Designing a minibinder against a cupin domain from Serratia fonticola

Target sequence: MRNTLLDPYEDIPRIAVVTANDHPASSTFPSHTHRRSQFAYAASGTISVFTARENLVVPPQRACWIPAGIDHEMHMRGPVTMLNAFFTPDAARAAGLPDGCRVIGVSPCYKTC

Starting binder sequence: SDKELEPLAKILIRIIKAEKKPIDIYFISNSGSEKKLRKLAEKLRKKGLIAIPDGSEKNGFRYYFKDN

In silico complex, binder last:
Amino acid sequence: MRNTLLDPYEDIPRIAVVTANDHPASSTFPSHTHRRSQFAYAASGTISVFTARENLVVPPQRACWIPAGIDHEMHMRGPVTMLNAFFTPDAARAAGLPDGCRVIGVSPCYKTC
Amino acid sequence: SDKELEPLAKILIRIIKAEKKPIDIYFISNSGSEKKLRKLAEKLRKKGLIAIPDGSEKNGFRYYFKDN
Repeated sequence: MRNTLLDPYEDIPRIAVVTANDHPASSTFPSHTHRRSQFAYAASGTISVFTARENLVVPPQRACWIPAGIDHEMHMRGPVTMLNAFFTPDAARAAGLPDGCRVIGVSPCYKTC
Repeated sequence: SDKELEPLAKILIRIIKAEKKPIDIYFISNSGSEKKLRKLAEKLRKKGLIAIPDGSEKNGFRYYFKDN
């Protein structure tokens, strides 16, 4: 059984599972992987995401896309409310989602802040 | 605000529209953030998707979503 700290419902036979959790400042999720792709949304707070190929910072109101099978570690800089969508690789492919990790913004105007 | 959950809603809508059959989505929280999940589900419904409730439990609820 894989580490399911961020996807505790990996074995549920559904196309998508959406979670919402509050995490204290300085919480960490050690390096792990899961069979579902993950869209990790920072409803509040800031998340640092570390992978073998890159390190990403997810500001509030932004998200990180993590394809299935990618090892990653997460650190909560301050208190974080994180909502996650976990969905199957087939669903991700059907929707044309990319094979690499991405930080995804709310709107183009984030660059002017 | 209505923008709070928009990036997550957009991804879910993209997934829902890419599927031919209704998509079952399980919304679950082990913390005090259940309100955000229900707000998200209502946001999806208000985007014009067919949303059919499929039950609820103490820490979660289920919907089938389908594109019009």

All structures and binding effects described here come from computation, not from measurement.

What happens with L12V and L37W, where binder Leu12 rests on target Val18 and binder Leu37 on target Val18, Thr19 and Ala20?

Result: Predicted binding is reduced. Val12 only grazes target Phe87. Trp37 keeps the leucine's partners, but binder Ile28 and Ser29 lose hydrogen bonds to the target Ala20 backbone, so the bulky ring may disturb the neighbouring strand. Either substitution could be responsible.

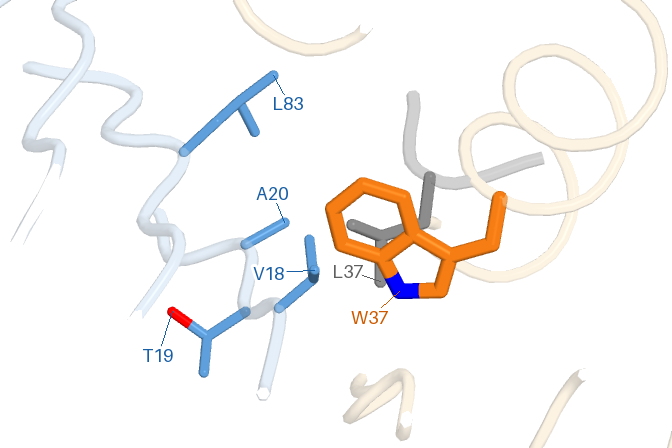
L37W beside target Val18, Thr19 and Ala20, with the old side chain gray, the new one orange and target residues blue. The close-ups each come from a single predicted structure, whose polar contacts are dashed; the text follows the consensus of the predictions, so the two can differ.

What does E19I do in the binder's first helix, where Glu19 only brushes target Ile15, Ala91 and Ala94?

Result: Predicted binding is essentially unchanged, and the starting design remains the running best. Ile19 settles against target Ala91, but a small hydrophobic contact at this margin seems to be worth little.

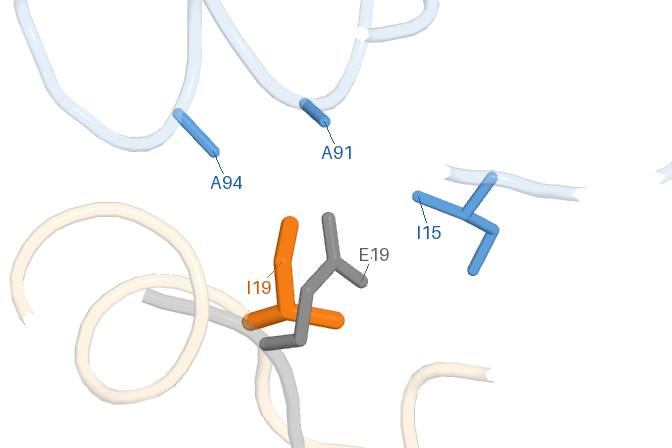
E19I with target Ile15, Ala91 and Ala94.

How do E4L and L37H fare, given that binder Glu4 hydrogen-bonds through its backbone to target Tyr41 and binder Leu37 covers target Val18 to Ala20?

Result: The variant is a much poorer predicted binder. Leu4 lies against target Tyr41 and Gln61 without the hydrogen bond, and His37 hardly reaches target Ala20. Polar histidine probably covers this patch less well than leucine, though its share of the loss is unknown.

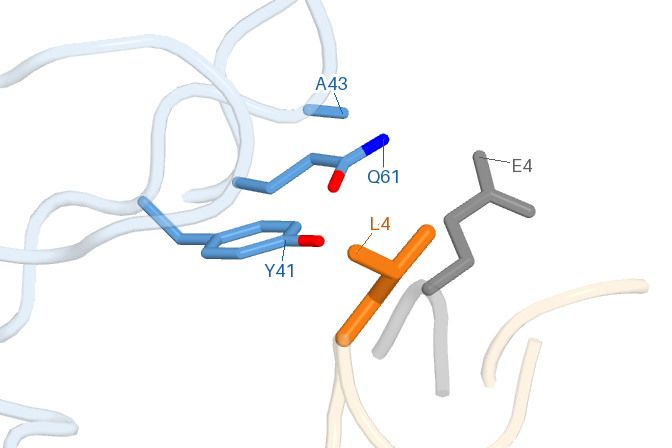
E4L with target Tyr41, Ala43 and Gln61.

What follows from L5Q, in the binder's opening loop, where Leu5 leans on target Tyr41?

Result: By the model, the variant is about as likely to bind as the running best. Gln5 contacts target Tyr41 and Leu83, and its backbone hydrogen-bonds to Tyr41. The position apparently does not require a purely hydrophobic side chain.

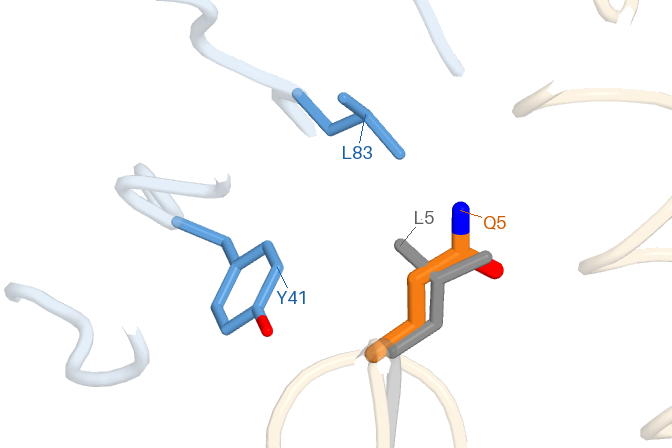
L5Q with target Tyr41 and Leu83.

What about K3S with K36A, when binder Lys3 skims target Tyr41 and Gln61, and Lys36, in the binder's second helix, lies across target Thr81 and Leu83?

Result: Predicted binding drops. Ser3 is as peripheral as the lysine was, while Ala36 reaches only Leu83. Binder Tyr26 and Ser29 lose hydrogen bonds to the target backbone, although binder Asn30 gains others. This rearrangement may be the cost, but it cannot be assigned to either substitution.

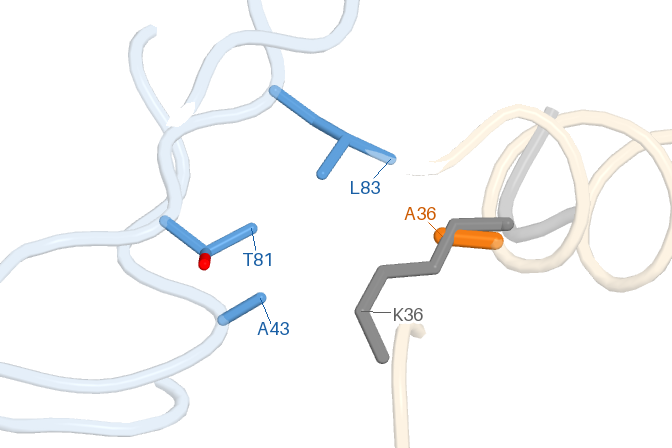
K36A with target Ala43, Thr81 and Leu83.

How does the binder respond to L5F and S33I, where its Leu5 meets target Tyr41 and its loop residue Ser33 touches target Ala20 and hydrogen-bonds to Asp22?

Result: It is far less likely to bind, by the model. Phe5 contacts target Leu83 instead of Tyr41. Ile33 sits against target Ala20 and Asn21 but offers Asp22 no hydrogen bond, and binder Ser31 loses its bond to that residue too. Leaving the aspartate without polar partners plausibly contributes.

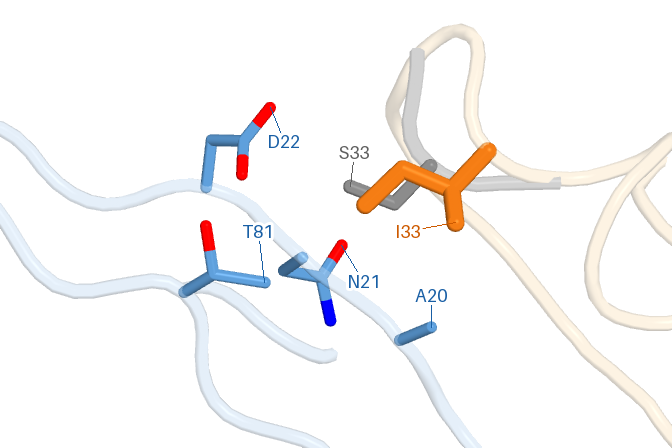
S33I with target Ala20, Asn21 and Asp22.

What comes of P7N and I15F in the first helix, where binder Pro7 rests on target Tyr41 and binder Ile15 nestles among target Phe87, Ala91 and Ala95?

Result: Predicted binding is greatly reduced. Asn7 makes only glancing contact with Tyr41. Phe15 trades Ala91 for target Leu97, and binder Ala18 comes away from target Ala94. The ring may be too large here, or the lost proline contact may matter.

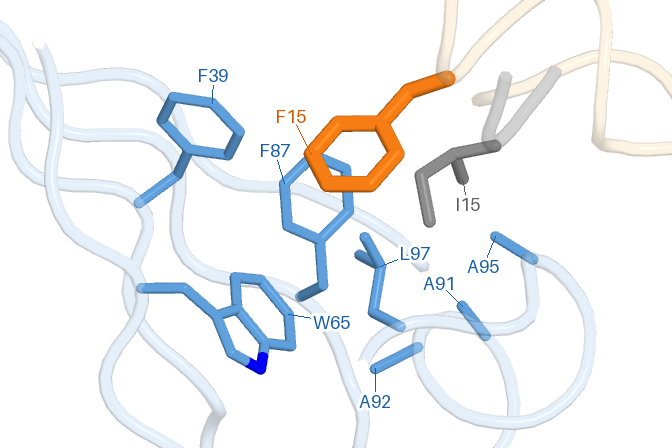
I15F with target Phe87, Ala91, Ala95 and Leu97.

What is the effect of R14Y and I25L, given that binder Arg14 hydrogen-bonds to the backbone of target Ala95 and Gly96, and Ile25, in the binder's first strand, touches target Ala16?

Result: This is a far poorer predicted binder. Tyr14 keeps the Ala95 bond and reaches target Tyr110 but loses Gly96, while Leu25 scarcely meets Ala16. Arginine, with its several hydrogen-bond donors, probably suits these backbone carbonyls better, though both substitutions may contribute.

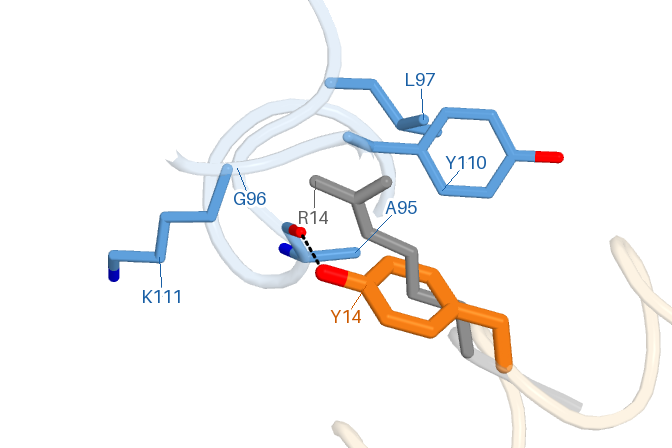
R14Y with target Ala95, Gly96 and Tyr110.

What does L37Y do alone, replacing the binder leucine that spans target Val18, Thr19 and Ala20?

Result: The model makes binding less likely. Tyr37 touches Ala20 and hydrogen-bonds to its backbone, but gives up Val18 and Thr19, and binder Ser29 loses its own bond to Ala20. Together with the tryptophan and histidine variants, this suggests that rings fit here less well than leucine.

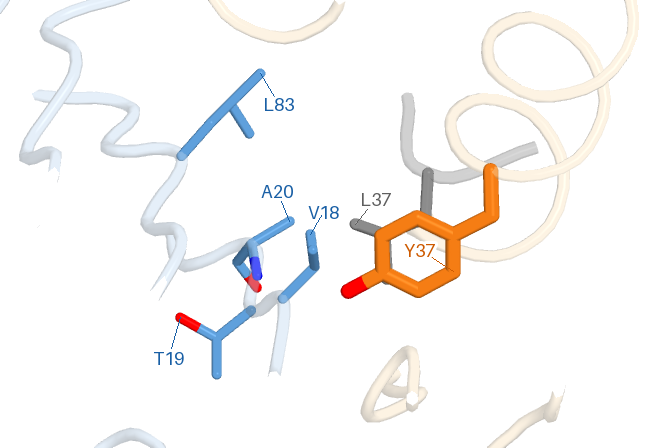
L37Y with target Val18, Thr19 and Ala20.

And I25L by itself, where binder Ile25 sits against target Ala16?

Result: Predicted binding is reduced. Leu25 still meets Ala16, so the contacts do not explain the loss. One possibility is that isoleucine, branched at its beta carbon, better supports the strand that pairs with the target.

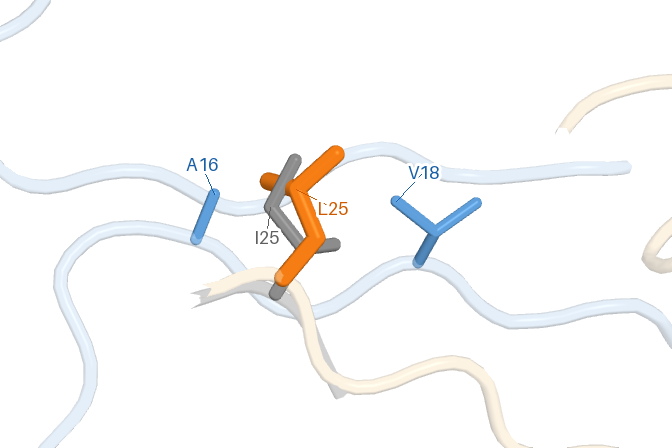
I25L with target Ala16 and Val18.

How does L5I fare at the binder leucine that contacts target Tyr41?

Result: The variant is a poorer predicted binder. Ile5 leaves Tyr41 and only brushes target Leu83, while binder Lys36 and Leu37 lose contact with target Leu83 and Val18, respectively. Since glutamine is tolerated, the trouble is probably shape, with branching near the backbone hindering the approach to Tyr41.

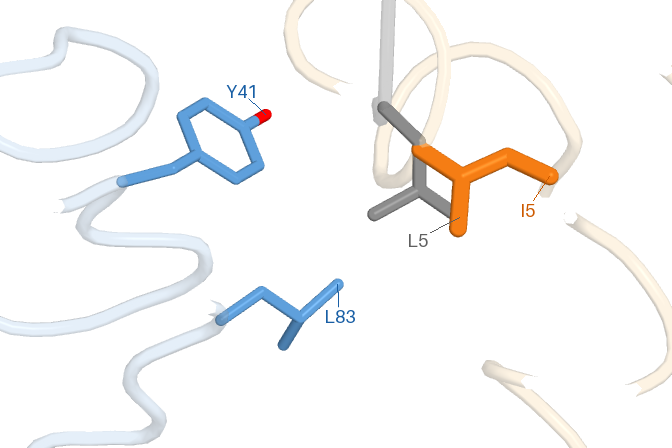
L5I with target Tyr41 and Leu83.

What happens with A18Q and L40N, where binder Ala18 fits against target Ala94 and Ala95, and Leu40, in the binder's second helix, grazes target Val18?

Result: Predicted binding falls sharply. Gln18 retains only Ala94, Asn40 lightly touches target Leu83, and binder Pro7 and Leu12 slip off target Tyr41 and Val18. Glutamine may crowd a close approach, or asparagine may weaken the binder's own core.

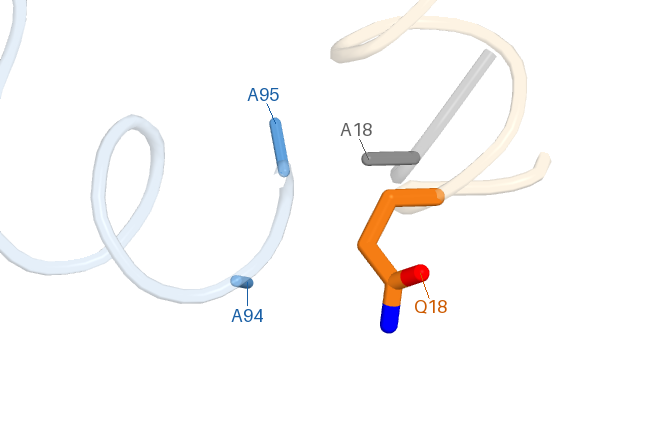
A18Q with target Ala94 and Ala95.

What do L5Y and R62F bring, when binder Leu5 contacts target Tyr41 and Arg62, in the binder's third strand, lies against the like-charged target Arg14?

Result: Predicted binding stays about the same. Tyr5 makes the same contacts as glutamine did, and Phe62 touches target Arg14 without the charge repulsion. Any benefit may be offset by losses elsewhere, including binder Ile11's contact with target Phe87.

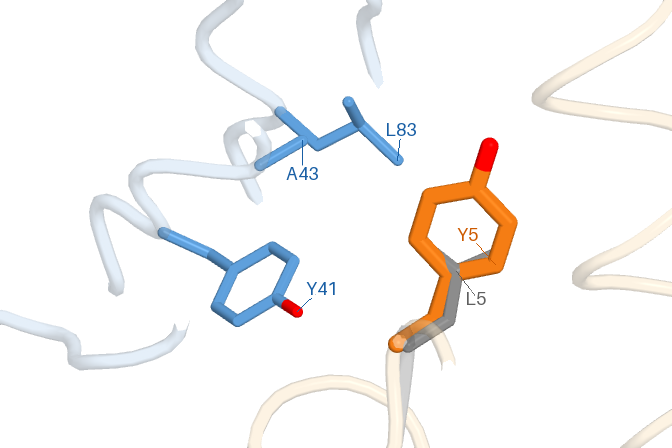
L5Y with target Tyr41, Ala43 and Leu83.

How about P7M with R62P, where binder Pro7 touches target Tyr41 and binder Arg62 adjoins target Arg14?

Result: By the model, binding is much less likely. Met7 spreads across a wider patch, including target Phe39, Tyr41 and Val106, while Pro62 has no lasting target contact. Proline lacks a backbone amide hydrogen and could disrupt the binder's sheet, although the methionine may also be at fault.

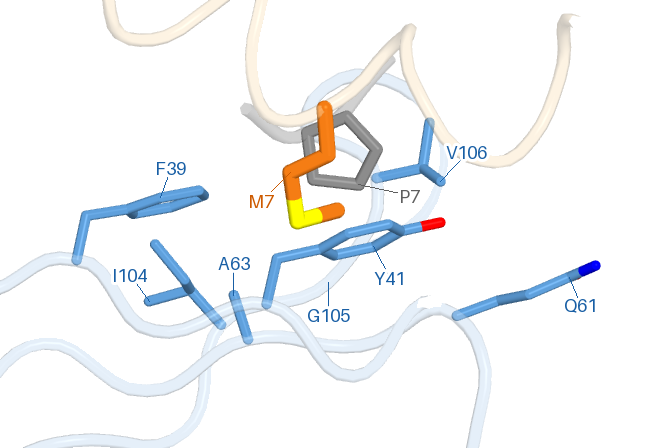
P7M with target Phe39, Tyr41, Ala63, Gly105 and Val106.

What does I11V do in the first helix, where binder Ile11 sits among target Phe39, Phe87 and Leu97?

Result: Predicted binding is improved, and this variant becomes the running best. Val11 keeps the same partners, and binder Ile15 now also reaches Leu97, though binder Ala18 leaves target Ala94. The smaller side chain may let the helix seat more comfortably in this hydrophobic patch.

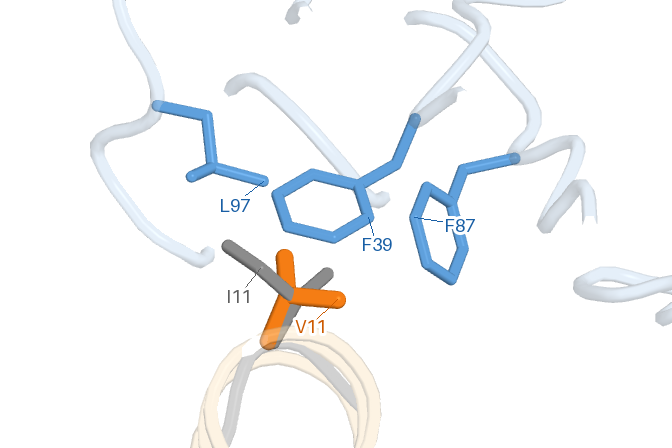
I11V with target Phe39, Phe87 and Leu97.

What follows from adding Y26L and S33K? Binder Tyr26 touches target Ile12 and Arg14 and pairs with the backbone of target Ala16 and Val18, while binder Ser33 touches target Ala20 and hydrogen-bonds to Asp22.

Result: The variant is a better predicted binder, and both substitutions join I11V in the running best. Leu26 preserves the backbone pairing and contacts target Tyr9 instead. Lys33 forms a salt bridge with Asp22, and binder Asn30 and Ser31 gain hydrogen bonds to target Asn21, although binder Asp24 loses its salt bridge to target Arg14. A better anchored loop is a plausible reason, but neither substitution is tested alone.

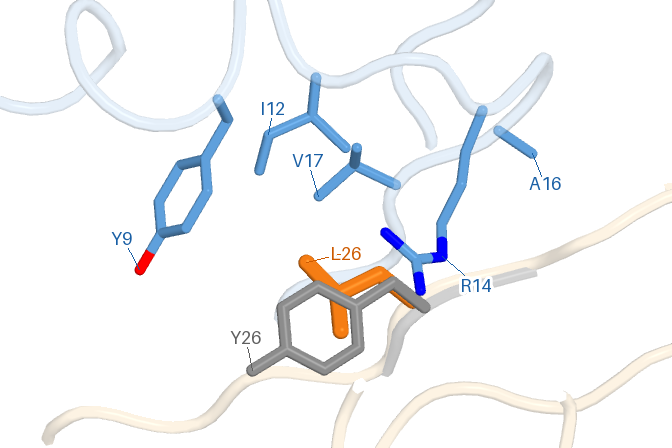
Y26L with target Tyr9, Ile12, Arg14 and Ala16.

What is the effect of P7M and D24E, now that binder Pro7 rests on target Phe39 and Tyr41, and binder Asp24 lies against target Arg14?

Result: Predicted binding is reduced from the running best. Met7 additionally reaches target Ile104 and Val106, and Glu24 forms a salt bridge with target Arg14. However, binder Leu5 loses Tyr41, and binder Arg14 and Ile15 lose target Leu97. The longer side chains may gain their contacts by unseating the first helix.

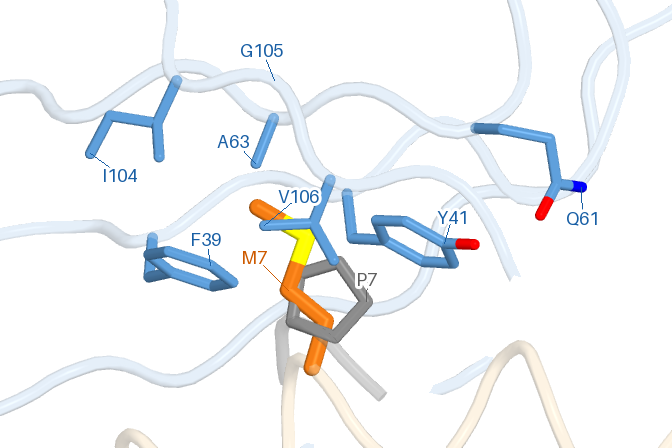
P7M with target Phe39, Tyr41, Ile104 and Val106.

How do L8A and I28L fare, where binder Leu8 fits against target Phe39 and Leu83, and binder Ile28 touches target Tyr9 and pairs with the backbone of target Val18 and Ala20?

Result: The variant is a much poorer predicted binder than the running best. Leu28 keeps the isoleucine's contacts, whereas Ala8 hardly reaches its neighbours, and binder Leu5, Pro7 and Val11 also lose contacts. A gap beneath the helix is the likelier cause, though I28L may contribute.

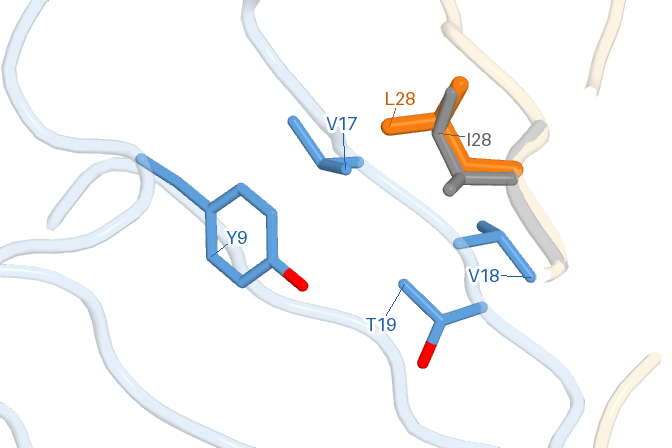
I28L with target Tyr9, Val17, Val18 and Thr19.

The best design overall carries I11V, Y26L and S33K, and is a better predicted binder than the start, with a confidently modelled interface.

Final binder sequence: SDKELEPLAKVLIRIIKAEKKPIDILFISNSGKEKKLRKLAEKLRKKGLIAIPDGSEKNGFRYYFKDN

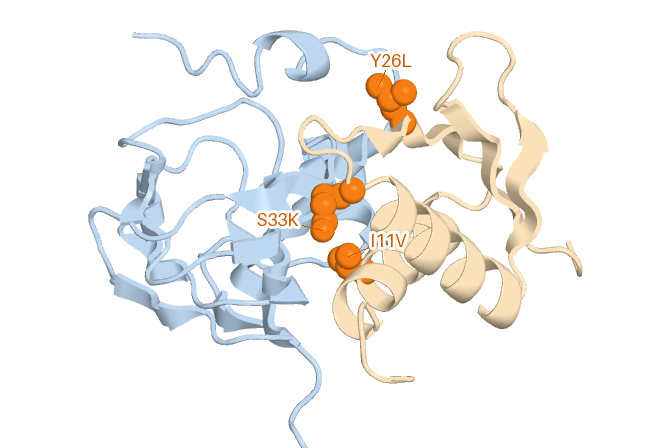
The whole final complex, with the target pale blue, the binder pale orange and side chains that differ from the start as orange spheres.

What does this target want from a binder?

The predictions favor a helix of modest hydrophobic side chains, binder Pro7, Leu8, Val11, Leu12 and Ile15, over the surface formed by target Val18, Phe39, Tyr41, Leu83, Phe87 and Leu97. Binder Arg14 supplies hydrogen bonds to the backbone of target Ala95 and Gly96, with small Ala18 alongside. Position 5 tolerates leucine, glutamine or tyrosine, each able to reach target Tyr41.

They also favor a strand whose positions 26 and 28 pair with the backbone of target Ala16, Val18 and Ala20, with isoleucine at 25. The following loop does best with polar side chains, including Ser31 and Lys33, facing target Asn21 and Asp22. Leucine remains the preferred residue at binder position 37.

Single substitutions argue against isoleucine at binder position 5, leucine at 25 and tyrosine at 37. Paired ones caution, less firmly, against methionine at 7, alanine at 8, a hydrophobic residue at 33, proline at 62 and aromatic rings at 14, 15 or 37. Extra contacts do not reliably improve predicted binding, especially when existing ones are lost.